How does a small antibody domain hold a surface that is partly greasy and partly polar? Our target, a glycoside hydrolase family 81 protein from Mycena, offers a helix bearing small hydrophobic side chains, strands that mix aromatic rings with arginine and glutamine, and a loop carrying both charges.

The target sequence is: MRFSATLAVLASVVGFATAADNRLLYQLPSSETPVSFAVAFGNACASYAPALGAGLTFRYFQVQPGNFQGQNTETQAKIFCSFQDAAGVASLFTNEVATSVGATAL

The starting binder, a nanobody, is: EVQLVESGGGVVQPGGSLRLSCAASGFTVEPYYMYWYRQAAGIERELIAAIDTDGDKAYVDSVKGRFTISRDNSENTMYLQMNSLRAEDTGLYYCATDTYDDDYYPRMYWGQGTLVTVSS

In silico complex, binder last:
């Protein structure tokens, strides 16, 4: 039986999470638009070697322009990178992948 | 029922062109980013093109200048015009959309894929 992906929090060692937004806020590289960043981040997420080497399967990514108040839609985004194990338990690699493509955590 | 259906794949010689379509049903594409992926045998899917809600576009370097993504929201359809095709473009092409309806359960929808074969 596959577990539905529940929201994971930073301290979620056992996979339990509250109903929290898993997206993290990032400053986009100055050379990127939100759509160009979505291509760079989406590919970096899906091919993230440490996750694949650990036997995890890419699940999905998201890039939503702007901060959590809907501001700064050209320079910031809420982002999310998710993998799953064979049991369907989700793991997030958002910080690692975002840093690898030049975004800065806010 | 939410569906994305790709069409337009086929066999073409190197240097040729194909136009792929992605027709959506069960939802309206207009407020969402849309993506084209491709997958060669034995390789992970590669995101190759994206189009945002305003029609801004982005591509990976390997297709830039040869492929053009576009959308027609009135027909609920996205397109990929592929020119100057090469053998390495062979693969299964998927459309996908990022329908962010619920912060709790974010969701991507995928089509079944359409096969593109570039061979002499």
């Amino acid at each position: 039986m596959r577990f539905s992906a529940t929201l994971a929090v930073l301290a979620s060692v056992v996979g339990f999470a509250t109903a929290a937004d898993n997206r993290l806020l990032y400053q986009l590289p100055s050379s990127e638009t939100p759509v160009s960043f979505a291509v760079a981040f989406g590919n970096a997420c899906a091919s993230y070697a440490p996750a694949l080497g650990a036997g995890l399967t890419f699940r999905y990514f998201q890039v939503q322009p702007g901060n959590f108040q809907g501001q700064n839609t050209e320079t910031q985004a809420k982002i999310f990178c998710s993998f799953q194990d064979a049991a369907g338990v989700a793991s997030l690699f958002t910080n690692e992948v975002a840093t690898s493509v030049g975004a800065t955590a806010l | 029922e939410v569906q994305l259906v790709e069409s337009g794949g086929g066999v073409v010689q190197p240097g040729g062109s194909l136009r792929l379509s992605c027709a959506a049903s069960g939802f309206t594409v207009e407020p969402y980013y849309m993506y084209w992926y491709r997958q060669a045998a034995g390789i992970e899917r590669e995101l190759i093109a994206a189009i945002d809600t305003d029609g801004d576009k982005a591509y990976v370097d390997s297709v830039k200048g040869r492929f053009t993504i576009s959308r027609d929201n009135s027909e609920n359809t996205m397109y990929l015009q592929m020119n100057s095709l090469r053998a390495e473009d062979t693969g299964l092409y998927y459309c996908a959309t990022d329908t962010y309806d619920d912060d709790y359960y974010p969701r991507m929808y995928w089509g079944q894929g359409t096969l593109v074969t570039v061979s002499s």

Structures and outcomes alike come from computation, with no assay behind them. Numbering runs sequentially along each chain, without an antibody scheme, and every changed position is the binder's.

At the outset, the binder's Y33, L47, D52 and A58 cover the target helix. Its Y35, together with D98, Y100, P106 and M108 of CDR3, lies against the strands.

We begin with I to Y at position 51, Y to F at 100 and Y to N at 104. The predicted result for binding is a loss. Without its hydroxyl, residue 100 gives up a hydrogen bond to target R23, and its packing dwindles to a brush with target Q62. The other positions make only glancing contact before and after, though we cannot separate their effects. The start remains our working design.

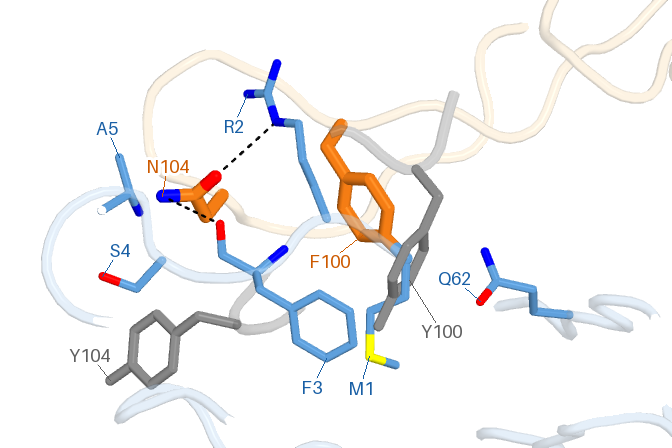
Y to F at 100 and Y to N at 104, old side chains gray and new orange, with target F3, S4 and Q62 in blue. Throughout, dashed lines are the polar contacts of just the one model drawn; the discussion ignores those that don't recur across predictions.

The variant with D to N at position 56, D to Y at 103 and Y to N at 105 is predicted to bind better. In CDR3, an aspartate that grazed target D21 becomes a ring resting on target D21 and R23, plausibly trading repulsion for packing. Residue 56 still skims target V35, and 105 has no lasting partner. All three changes enter the working design.

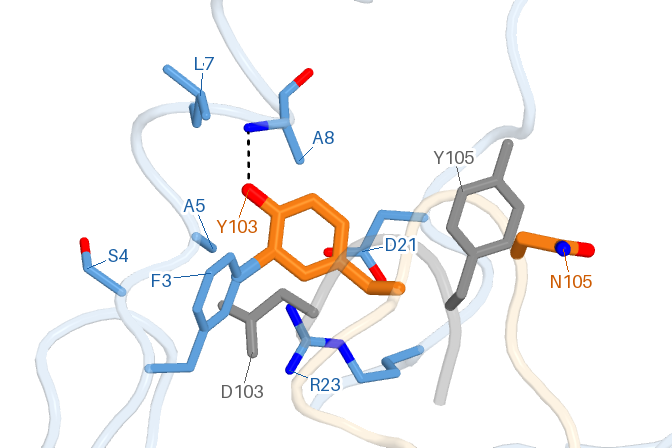
D to Y at 103 and Y to N at 105, with target A5, D21 and R23.

Now the binder is changed by Y to D at position 100, Y to E at 103 and R to E at 107. What follows is weaker predicted binding. E107 forms a salt bridge with target R59, but the departing rings take away packing against target D21, R23, Q62 and Q64. The exchange apparently does not pay, and we leave it behind.

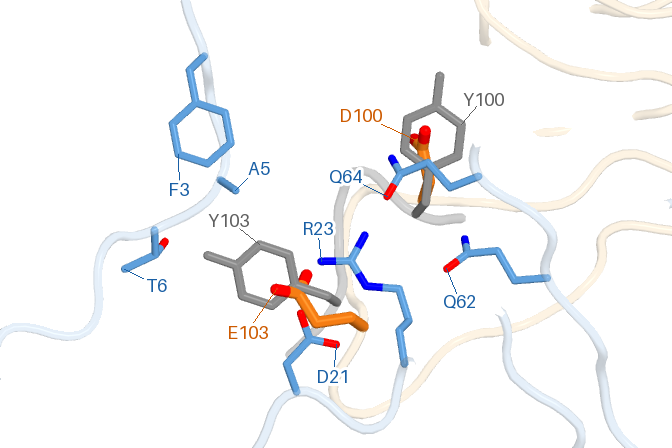
Y to E at 103 and Y to D at 100, with target D21, R23, Q62 and Q64.

Once we make Y to F at position 33, D to N at 98 and Y to D at 100, the modelled interaction is strengthened. In CDR1, F33 adds target P34 to its hydrophobic neighbors V35, A38 and P65. Residue 98, previously peripheral, settles against target Y60 and hydrogen-bonds to the backbone of target F61, perhaps because an amide can donate where a carboxylate cannot. Although position 100 loses packing, the whole set is carried forward.

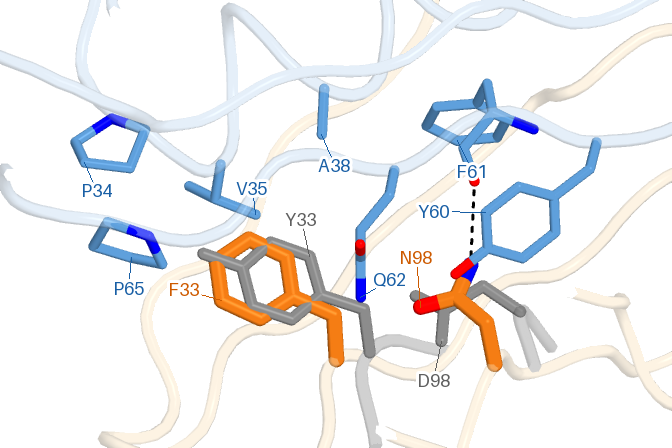
Y to F at 33 and D to N at 98, with target P34, V35, Y60 and F61.

For F to Y at position 33, Y to N at 103 and M to I at 108, the binding prediction is a large loss. The binder shifts, Y33 lets go of target P34, and N103 scarcely reaches the loop. Flexible methionine spanned target F58, Y60 and F61, whereas branched isoleucine keeps only Y60. The working design stands.

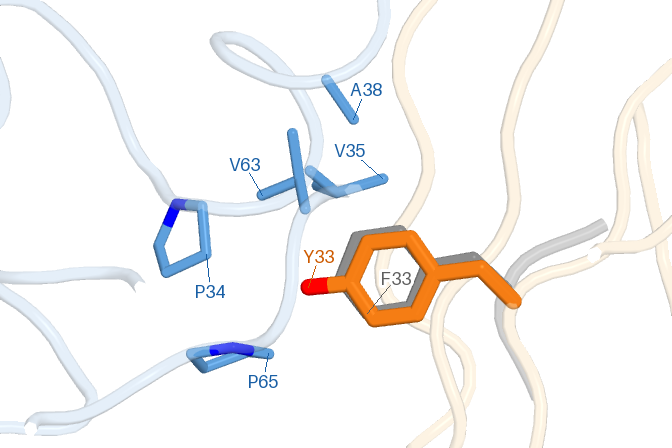
F to Y at 33, with target P34, V35, A38 and P65.

The variant with A to P at position 58, Y to E at 59 and Y to F at 104 is expected to bind far worse, and is dropped. P58 actually extends its helix contact to target V39, E59 loses only a faint touch, and F104 stays on target A19 and A20. Those contacts explain little, though elsewhere binder N98 and M108 lose some aromatic packing.

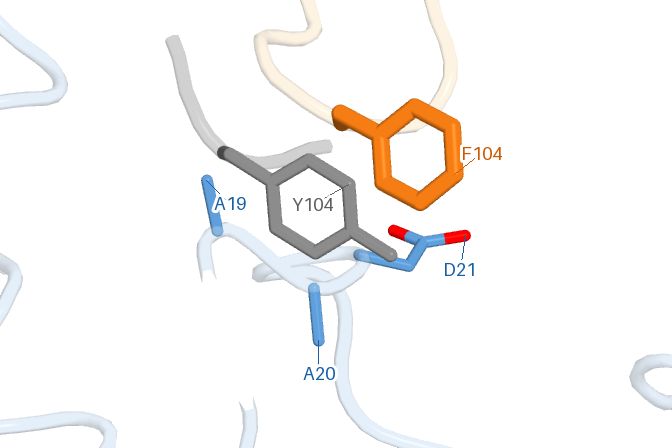
Y to F at 104, with target A19, A20 and D21.

Next come F to Y at position 33, N to A at 98 and Y to E at 103. Predicted binding is impaired. Alanine has no amide to offer the backbone of target F61, Y33 again misses target P34, and E103 leaves target D21, R23 and Q64. Any of these could contribute, and none is kept.

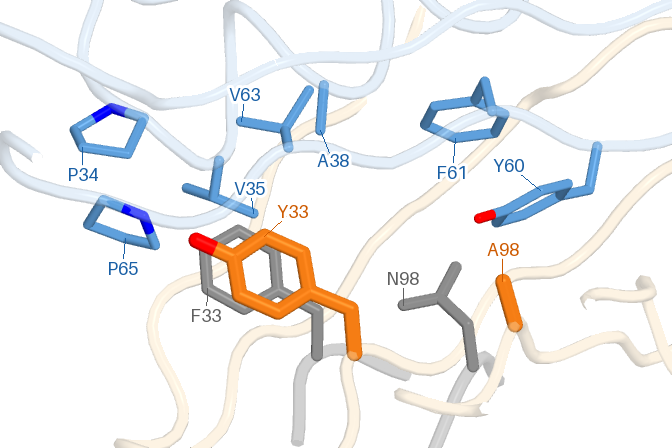
F to Y at 33 and N to A at 98, with target P34, Y60 and F61.

With F to N at position 33 alone, the computed interaction is roughly preserved. The ring's packing on the helix disappears, leaving a light touch on target V63, while binder M108 gains a backbone hydrogen bond with target R59. Either that compensates or the ring matters less than it appears to. The working design keeps F33.

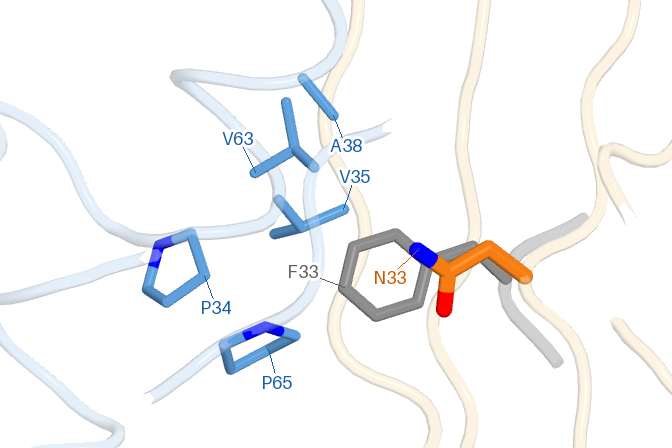
F to N at 33, with target P34, V35, A38, V63 and P65.

For Y to D at position 103, the binding prediction is essentially no change. Tyrosine lay against target D21 and R23 and hydrogen-bonded to target Q64, while aspartate finds no stable partner. So a well-connected side chain can be dispensable, for reasons the contacts do not reveal. Y103 stays.

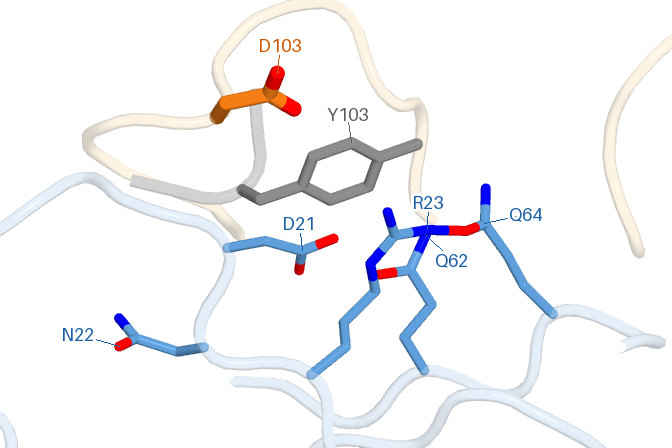
Y to D at 103, with target D21, R23 and Q64.

The variant with A to L at position 58, D to N at 101 and N to Y at 105 is predicted to bind far worse. It cannot be placed reliably on the target, so we have no new contacts to read. Only A58 was steadily engaged, against target V35 and S36. Leucine may be too bulky there, but that is a guess. We keep the working design.

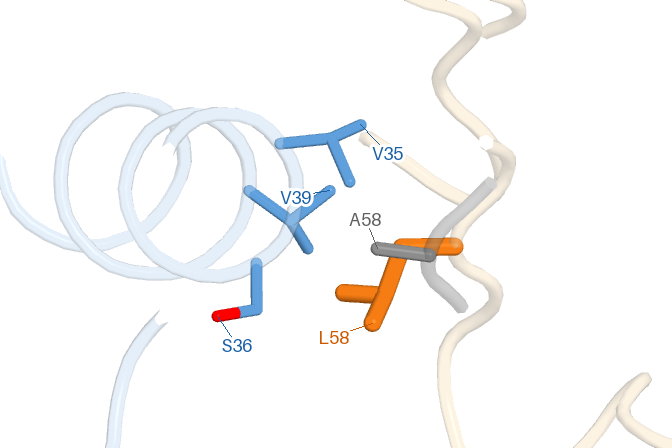
A to L at 58, with target V35, S36 and V39.

Take D to N at position 100, Y to D at 103 and Y to D at 104. What follows for modelled binding is little net effect. N100 remains marginal, both aspartates disengage from the target loop, and the binder repositions. Neither tyrosine seems essential, but the working design is unchanged.

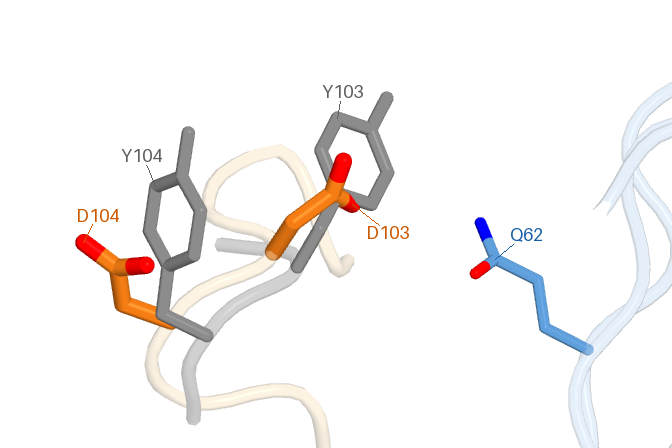
Y to D at both 103 and 104, with target Q62.

Once we make Y to M at position 59, N to K at 98 and N to V at 105, the predicted interaction is undermined. Lysine lies along target Y60 and Q62 but lacks the hydrogen bond to target F61. M59 loses a faint contact with target V39, and V105 gains one with target R59. The cause is unresolved, and we set the variant aside.

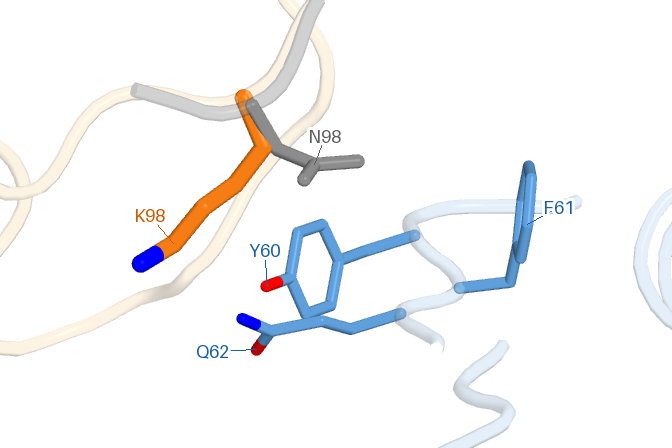
N to K at 98, with target Y60, F61 and Q62.

For Y to E at position 104, the binding prediction is a gain. Tyrosine simply rested on target A19 and A20. Glutamate hydrogen-bonds to the backbone of target A20, while its own backbone bonds to target A20 and N22. Its neighbors join in, with new hydrogen bonds from binder N98, Y103 and N105 to target Q62, N22 and R59, respectively. Since aspartate found no partner here, albeit alongside other changes, glutamate's extra reach may matter. E104 joins the working design.

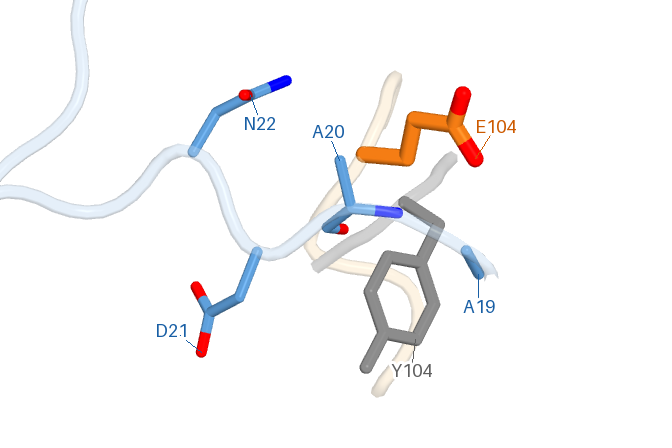
Y to E at 104, with target A19, A20, D21 and N22.

The variant with N to L at position 56, P to V at 106 and R to K at 107 is expected to bind far worse. L56 gains packing on target T33 and V35. However, V106 loses proline's seat on target Y60 and F80, K107 leaves target R59, and the hydrogen bonds from binder N98 to target Q62 and binder Y103 to target N22 vanish. Proline's rigidity may help organize CDR3. Nothing is adopted.

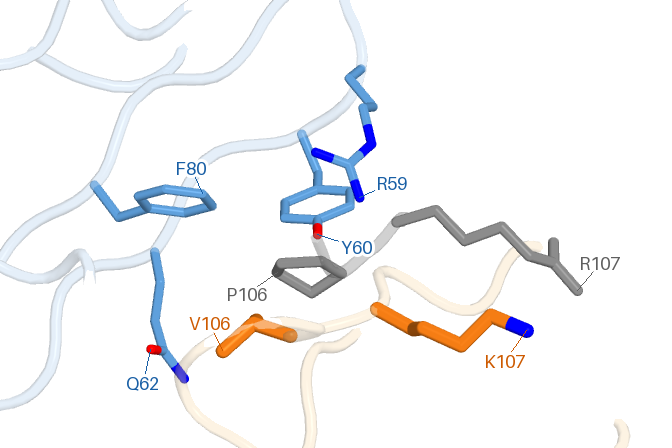
P to V at 106 and R to K at 107, with target R59, Y60 and F80.

Now the binder receives F to P at position 33, Y to I at 35 and P to E at 106. Computed binding is severely impaired. E106 looks comfortable, retaining the aromatic packing and forming a salt bridge with target R59, and I35 still meets target F61. Yet P33 leaves the helix, the binder moves, and those same hydrogen bonds break. Attractive local contacts evidently cannot rescue this combination, so the working design holds.

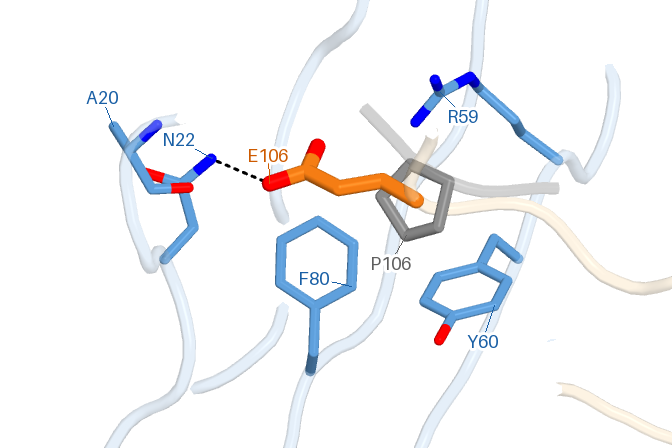
P to E at 106, with target N22, R59, Y60 and F80.

With N to R at position 98, the predicted interaction stays about as it is. Arginine gives up asparagine's hydrogen bonds but stretches along target Y60 and Q62, which may offset this and small losses elsewhere. Those bonds are therefore not indispensable, although we retain N98.

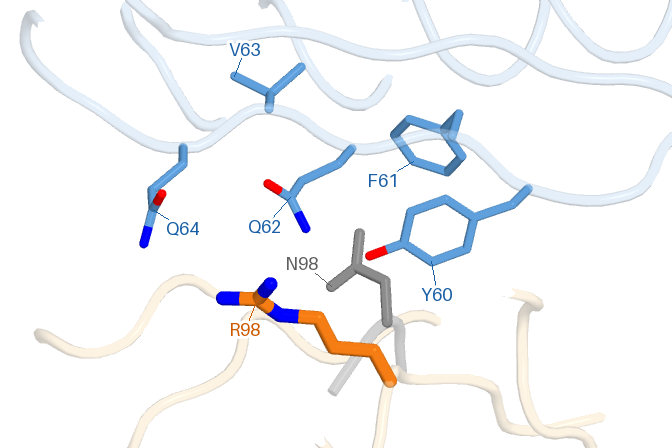
N to R at 98, with target Y60, F61 and Q62.

For N to T at position 56, D to L at 100 and P to I at 106, the binding prediction is a large loss. T56 and L100 gain packing on target V35 and Q64, respectively, but I106 abandons target R59, Y60 and F80 for target R23. Binder Y103 again loses its backbone bond to target N22, suggesting a disturbed CDR3. These changes are discarded.

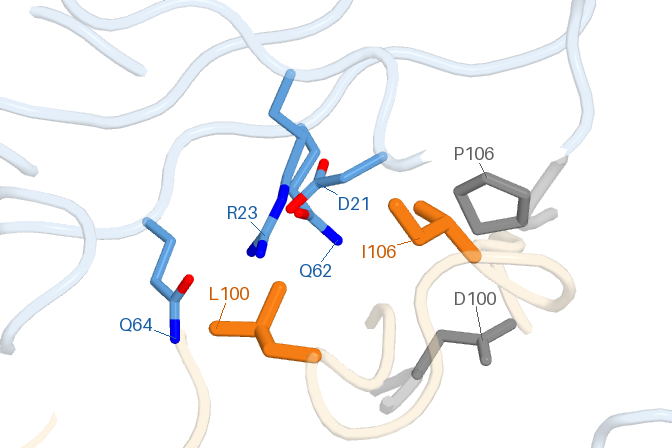
P to I at 106 and D to L at 100, with target R23, Q62 and Q64.

The best design overall is thus the working design carrying F33, N56, N98, D100, Y103, E104 and N105, and it is predicted to bind far better than the start, with a confidently modelled interface.

Its sequence is: EVQLVESGGGVVQPGGSLRLSCAASGFTVEPYFMYWYRQAAGIERELIAAIDTDGNKAYVDSVKGRFTISRDNSENTMYLQMNSLRAEDTGLYYCATNTDDDYENPRMYWGQGTLVTVSS

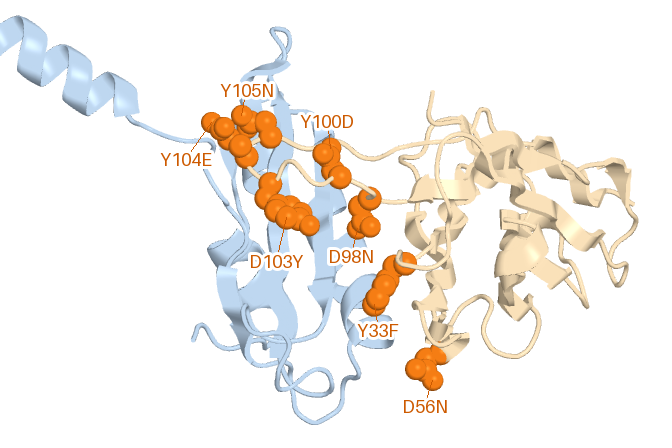
The final complex, target pale blue and binder pale orange, with side chains that differ from the start as orange spheres.

So what does this target want? At its loop, the predictions favor a binder glutamate at 104 that bonds to the backbone, the only gain traced to a single change. On its aromatic strands, they favor proline at 106 and methionine at 108, with binder R107 alongside target R59. Position 98 suits asparagine, though arginine does about as well. Around the helix, the favored binder keeps a small alanine at 58 and the packing of Y35, L47 and D52, none of which was tested alone. The binder's rings at 33 and 103 make good contacts but are individually replaceable.

The predictions argue against replacing binder P106, putting leucine or proline at 58, or introducing isoleucine at 108, although each warning rests on combined changes. They also caution against trusting a new salt bridge or hydrophobic contact when it comes at the expense of the packing and hydrogen bonds that hold CDR3 on the target.